Tuning a minibinder against a peptidoglycan-binding protein

A tyrosine on a strand stands out at this site, with a glutamate two residues along and leucine, valine, histidine and tryptophan side chains on the surrounding loops. The target is a peptidoglycan-binding protein from Gammaproteobacteria, possibly a single domain of it, and the binder is a helical minibinder of 63 residues. All structures and binding outcomes here are computed predictions, not measurements.

Target sequence: MTLFIRTSLILPLLISAPSSLAQQNPPPFELNVSPKQCTTLNQGEMCYLELDVTWQLAQKQTVCLYANELQLECWQNQTRGQLKKSLSVHNDLIISLQNKDRQVLQTHTIRYAWVHKKNNNKAMRWRMF

Starting binder: DEEYLRYISKLYSKIFEAFKKGEVSLEEIYIVLEPQYNSVSSPSKKEDFRIYKKILLEMIRNQ

Predicted complex (target, then binder):
Amino acid sequence: MTLFIRTSLILPLLISAPSSLAQQNPPPFELNVSPKQCTTLNQGEMCYLELDVTWQLAQKQTVCLYANELQLECWQNQTRGQLKKSLSVHNDLIISLQNKDRQVLQTHTIRYAWVHKKNNNKAMRWRMF
Amino acid sequence: DEEYLRYISKLYSKIFEAFKKGEVSLEEIYIVLEPQYNSVSSPSKKEDFRIYKKILLEMIRNQ
Repeated sequence: MTLFIRTSLILPLLISAPSSLAQQNPPPFELNVSPKQCTTLNQGEMCYLELDVTWQLAQKQTVCLYANELQLECWQNQTRGQLKKSLSVHNDLIISLQNKDRQVLQTHTIRYAWVHKKNNNKAMRWRMF
Repeated sequence: DEEYLRYISKLYSKIFEAFKKGEVSLEEIYIVLEPQYNSVSSPSKKEDFRIYKKILLEMIRNQ
């Protein structure tokens, strides 16, 4: 009668399973505005800039782009758009993306600045250069 | 392009007059000029800006 050697059965559960669910975040809201600033010599002078705006939304919407209260362009049922436009400004320019109900979805302010110190409250922040 | 050339020419004339009067420093002039370059995207306007900047800085150097 042959005796069999005792073997401990350790069950190796080889569960190879990283089912990596490739979870993609939806595209974020984006409002990219160029330039970030327009700088001139004297306060109140028109500052020439070439506006470049790109936007992206997570879902299709009807949206309009505004520079302050001025409607620049609208898109119907889009997730993205771009506008290029030459402008002259003499104050801060608030770029806003708004839905059909005039609710602001995204905003960006282009700063208007000047360096001539005669009446320039903003220039006092720059003297630290 | 003619509108931009008029704009940059007028801006530089004002900068030079303010400099001659001692109302702006050379450092403050660079604070104006650097963002001005970035405010335009057209290659032709960027080149025009560079030419006018060079002329302005030479005029200032000769003061």

Each trial is made on the best design so far, called the template, and compared with it.

1. How does Glu28Tyr affect binding? It is predicted to impair it. Binder Glu28, on the second helix, only grazes target Val115 and Lys117, and with tyrosine there the binder cannot be placed reliably. The ring may be too bulky for this target loop, or the negative charge near Lys117 may be missed. The starting design remains the template.

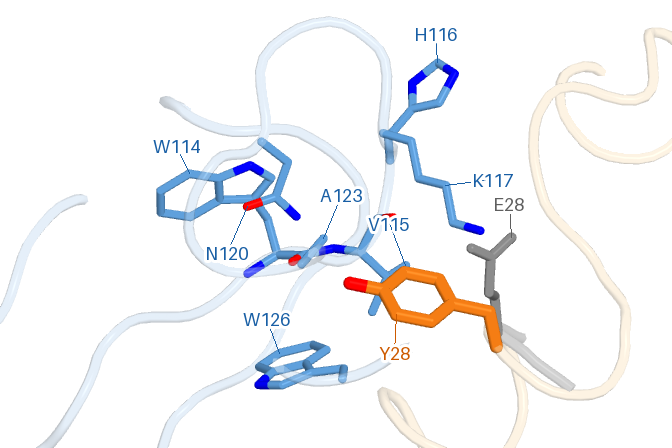
Glu28Tyr is laid onto the template's pose, with the old side chain gray, the new one orange, and target residues including Val115, Lys117 and Trp126 blue. Dashes in these pictures mark polar contacts in a single prediction; the text goes by what most predictions agree on, which may be fewer bonds.

2. Does the Asn38Phe variant outperform the template? No, its predicted binding is far worse. Binder Asn38, late in the second helix, brushes target Pro35, while the variant finds no dependable binding position. So light a contact hardly explains the loss, though a large hydrophobic ring may disturb how this end of the helix settles. Asn38 stays.

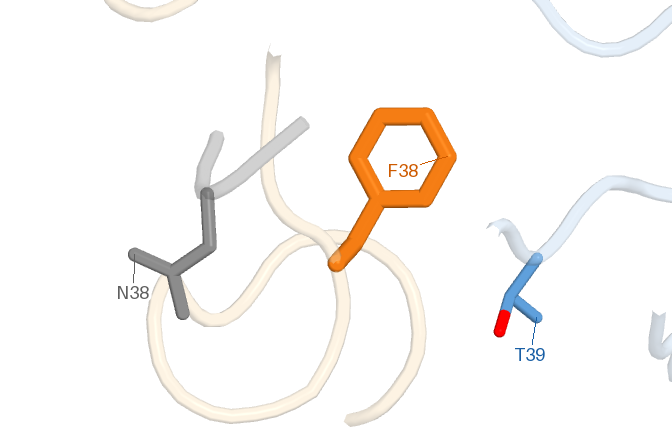
Asn38Phe is overlaid on the template's pose near target Thr39.

3. What would you expect Val40Asn to do to binding strength? It is expected to weaken it greatly. Binder Val40, in the loop after the second helix, rests against target Tyr48 and Glu50. With asparagine, no convincing complex forms, plausibly because a polar amide is a poor substitute for valine's methyl groups against the tyrosine ring. The edit is dropped.

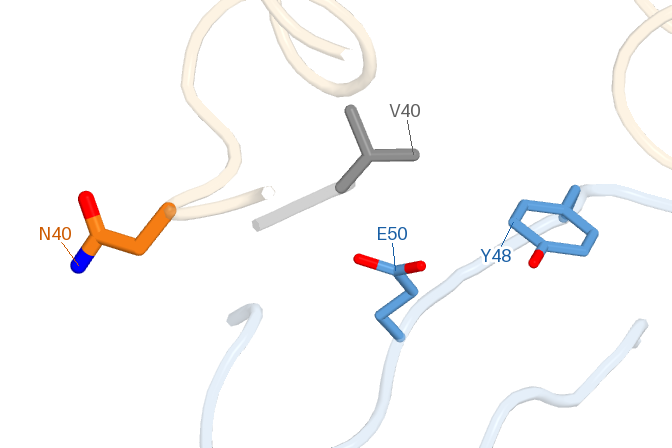
Val40Asn is overlaid on the template's pose beside target Tyr48 and Glu50.

4. Could Lys53Ser + Lys54Ser give the binder a tighter hold? Yes, the modelled hold is much tighter. Both positions lie on the binder's third helix, and neither keeps up a contact with the target as lysine or as serine. The effect is presumably indirect, perhaps through reduced positive charge or altered packing between helices, and this trial cannot separate the two edits. Both enter the template.

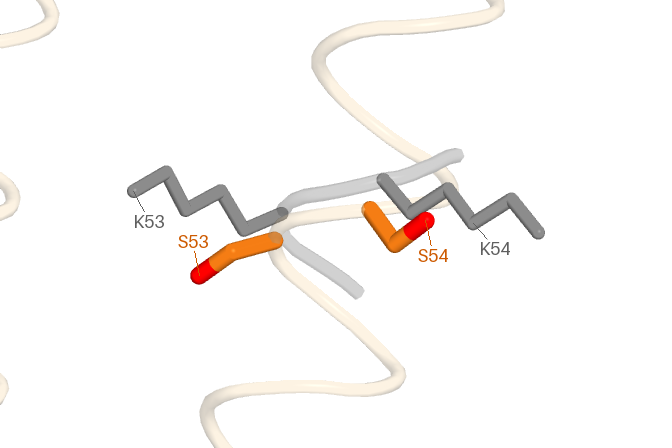
Lys53Ser + Lys54Ser is shown with no target residue close enough to draw.

5. Is Glu3His worth synthesizing for tighter binding? No, it is predicted to bind worse. Binder Glu3, at the start of the first helix, skims target Tyr48, whereas histidine lies more fully against it. The closer contact does not account for the loss. One possible cost is giving up a negative charge, which generally stabilizes the beginning of a helix. Glu3 is kept.

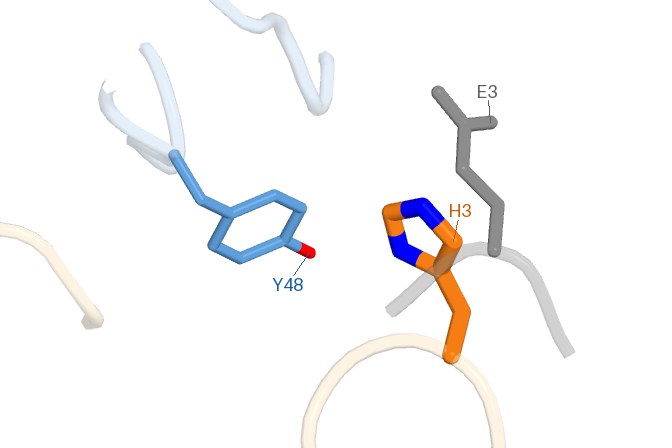
Glu3His is shown beside target Tyr48.

6. Is Lys14Leu good or bad for binding? Bad, by prediction. Binder Lys14 reaches from the first helix to form a salt bridge with target Glu45. Leucine is shorter and uncharged, and makes only glancing contact with target Leu41 and Glu45, which apparently does not repay the lost charge pair. The template keeps its lysine.

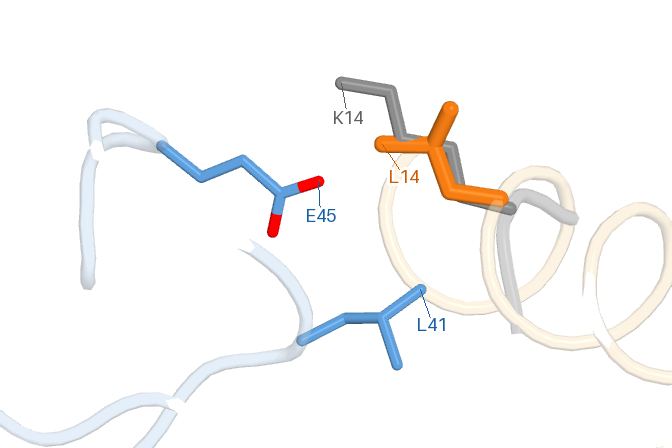
Lys14Leu is shown with target Leu41 and Glu45.

7. What is the binding outcome of Leu11Tyr? Computed binding is severely impaired. Binder Leu11, on the first helix, lightly meets target Thr40, Leu41 and Glu45, and the tyrosine variant has no trustworthy placement. Light contact need not mean spare room: the longer, rigid side chain may crowd the target or the binder's own core. Leu11 stays.

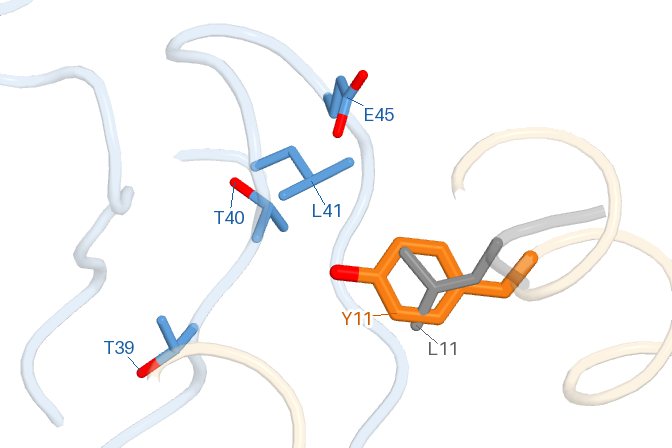
Leu11Tyr is shown among target Thr39, Thr40, Leu41 and Glu45.

8. Does Gln36Asn outperform the template at binding? No, it is predicted to underperform. Binder Gln36, on the second helix, hydrogen-bonds to the backbone of target Thr39, and so does asparagine. Because the bond survives, the cause is uncertain, but a side chain one carbon shorter may reach it with poorer geometry. Glutamine is retained.

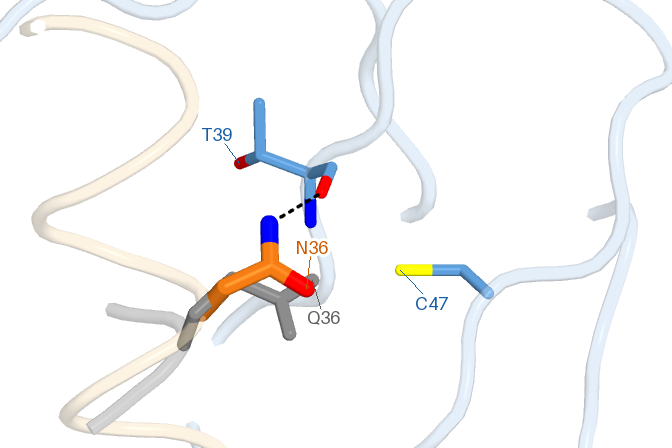
Gln36Asn is shown with target Thr39 and Cys47.

9. What should Val40Arg do to binding strength, if anything? The prediction is a large weakening. Arginine could in principle pair with target Glu50, but it replaces the binder valine nestled against that residue and Tyr48, and the complex becomes ill-defined. Together with Val40Asn, this suggests that the loop position needs a compact, nonpolar side chain. The template is unchanged.

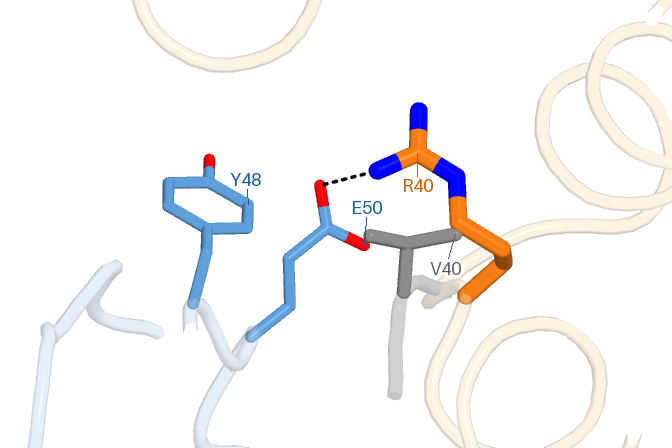
Val40Arg is shown beside target Tyr48 and Glu50.

10. Could Asn38Gln tighten the binder's hold? No, the modelled hold stays similar. Glutamine brushes target Pro35 much as asparagine does. Set beside Asn38Phe, this suggests that the position tolerates a slightly longer polar amide much better than an aromatic ring. The edit is not carried forward.

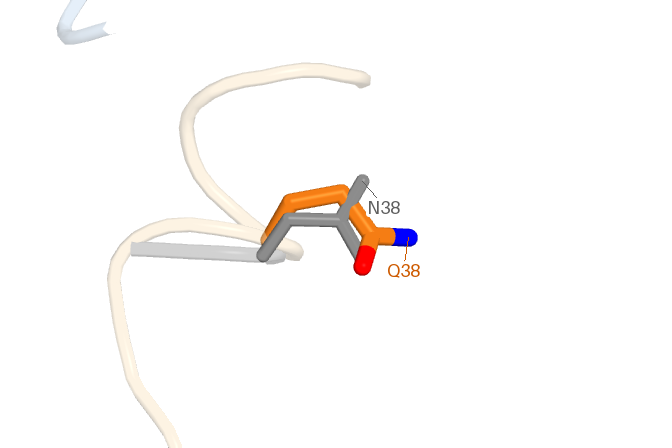
Asn38Gln is shown with no target residue near enough to include.

11. Is Phe49Leu worth making if the goal is tighter binding? Likely so, as predicted binding improves. Neither side chain at this position on the binder's third helix has lasting contact with the target, but binder Ser39 now sits against target Pro35. A smaller hydrophobic residue may let the helices settle differently and shift the end of the second helix. Phe49Leu joins the template.

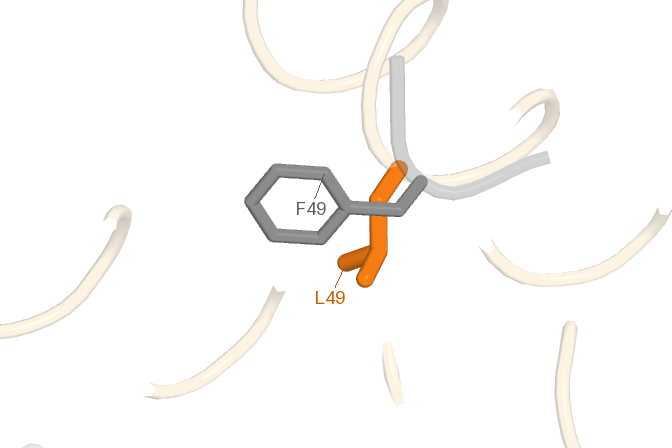
Phe49Leu is shown with no target residue within drawing range.

12. Good or bad for binding: Ser39Ile? Very bad, as computed. Binder Ser39, at the end of the second helix, fits against target Pro35 and Leu49, hydrogen-bonds to the backbone of target Gln37, and shares a backbone-to-backbone hydrogen bond with target Glu50. With isoleucine, no reliable arrangement emerges. It lacks the hydroxyl, and its branched bulk probably pushes the backbones apart. Ser39 stays.

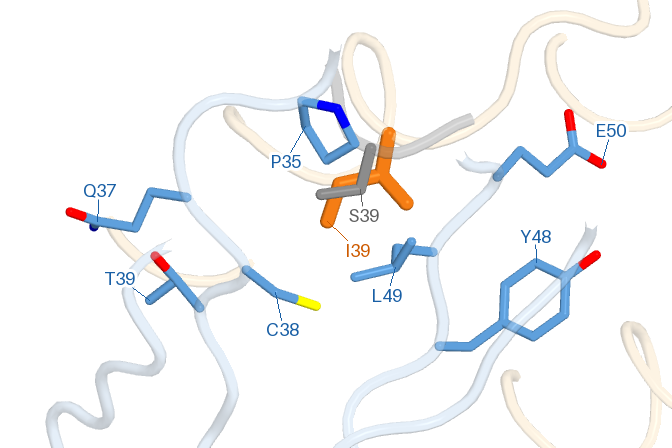
Ser39Ile is shown among target residues including Pro35, Gln37, Leu49 and Glu50.

13. How does binding respond to Pro35Gly in the binder? It is predicted to improve. The proline, within the second helix, leans on target Thr39, which glycine scarcely reaches. Meanwhile binder Ile31 regains the contact with target Trp126 that it has in the starting design, and binder Ser39 loses its packing against the target's own Pro35. Proline distorts helices, so removing it may let this one seat better. The edit enters the template.

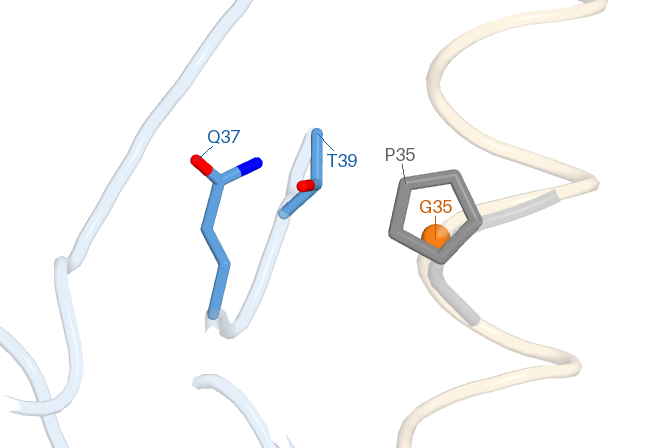
Pro35Gly is shown near target Gln37 and Thr39.

14. Does Ala18Asn outperform the template? No, they are predicted to perform alike. At this position on the binder's first helix, both residues just graze target Leu41 and His116. Binder Val24 shifts its packing from His116 to Leu41, seemingly an even trade. Ala18 remains.

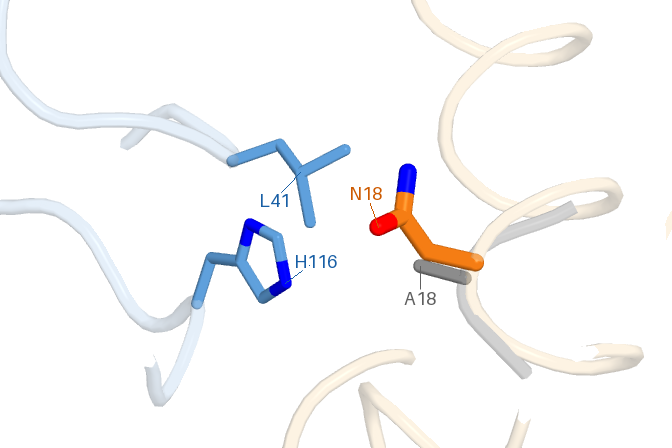
Ala18Asn is shown with target Leu41 and His116.

15. What would you expect Ser54Lys to do to binding? Probably nothing, according to the prediction. The restored lysine on the third helix makes no sustained target contact, just like the serine, although binder Ala18 settles against target Leu41. This suggests that the gain in trial 4 comes mainly from Lys53Ser, with the caveat that the template has changed since. Ser54 is kept.

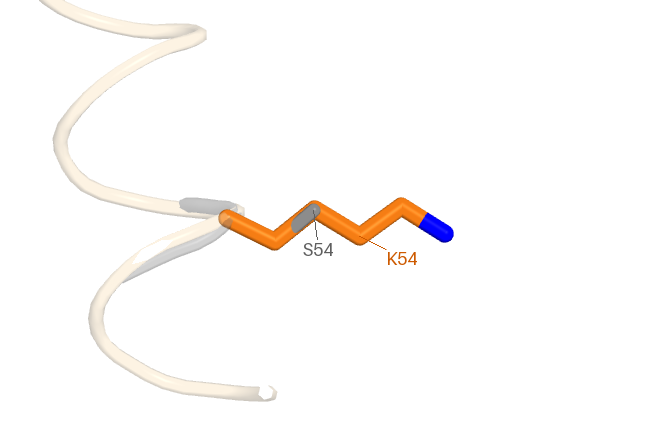
Ser54Lys is shown with no target residue close enough to appear.

16. Could Ala18Leu + Ile31Glu give a tighter hold? No, the computed hold is about the same. On the binder's first helix, Leu18 presses against target Leu41 and His116. On the second, Glu31 keeps isoleucine's contact with target Val115 but not with Trp126, and binder Glu23 also stops packing against target His116. Gains and losses may cancel, but neither edit is tested alone. Neither is adopted.

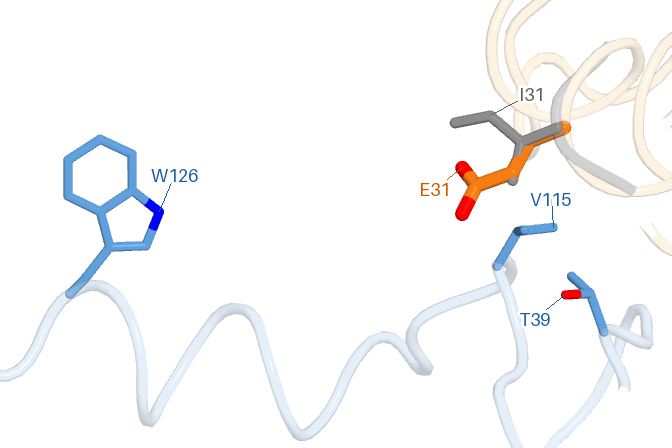
Ile31Glu is shown with target Thr39, Val115 and Trp126.

The best design overall is the template from trial 13, carrying Pro35Gly + Phe49Leu + Lys53Ser + Lys54Ser. It is predicted to bind far better than the start, and its interface is modelled with confidence.

Final binder: DEEYLRYISKLYSKIFEAFKKGEVSLEEIYIVLEGQYNSVSSPSKKEDLRIYSSILLEMIRNQ

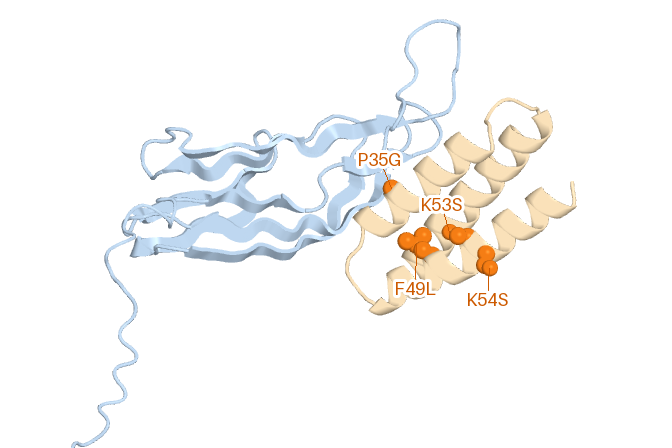
The final complex is shown with the target pale blue, the binder pale orange, and the side chains that differ from the start as orange spheres.

The predictions favor a binder that fits closely along the target strand bearing Tyr48 and Glu50. Binder Tyr4, Tyr7, Val40 and Lys45 gather around the tyrosine, while the glutamate takes a salt bridge from Lys45 and hydrogen bonds from Ser39, Ser41 and Ser42. The preferred side chains are a small serine at binder position 39, a compact nonpolar valine at 40, a glutamine at 36 reaching the backbone of target Thr39, and a lysine at 14 pairing with target Glu45. On the target's loops, hydrophobic binder residues Ile15, Val24, Ile31 and Val32 cover Leu41, Val115, His116 and Trp126, with binder Glu23 hydrogen-bonding to His116 and Glu28 lying against Val115.

The predictions disfavor the aromatic replacements tried at binder positions 3, 11, 28 and 38, branched bulk at 39, polar or charged residues at 40, a shorter amide at 36 and loss of the charge at 14. They favor glycine over proline at 35 and, away from the interface, leucine at 49 and serines at 53 and 54, of which 53 probably matters more.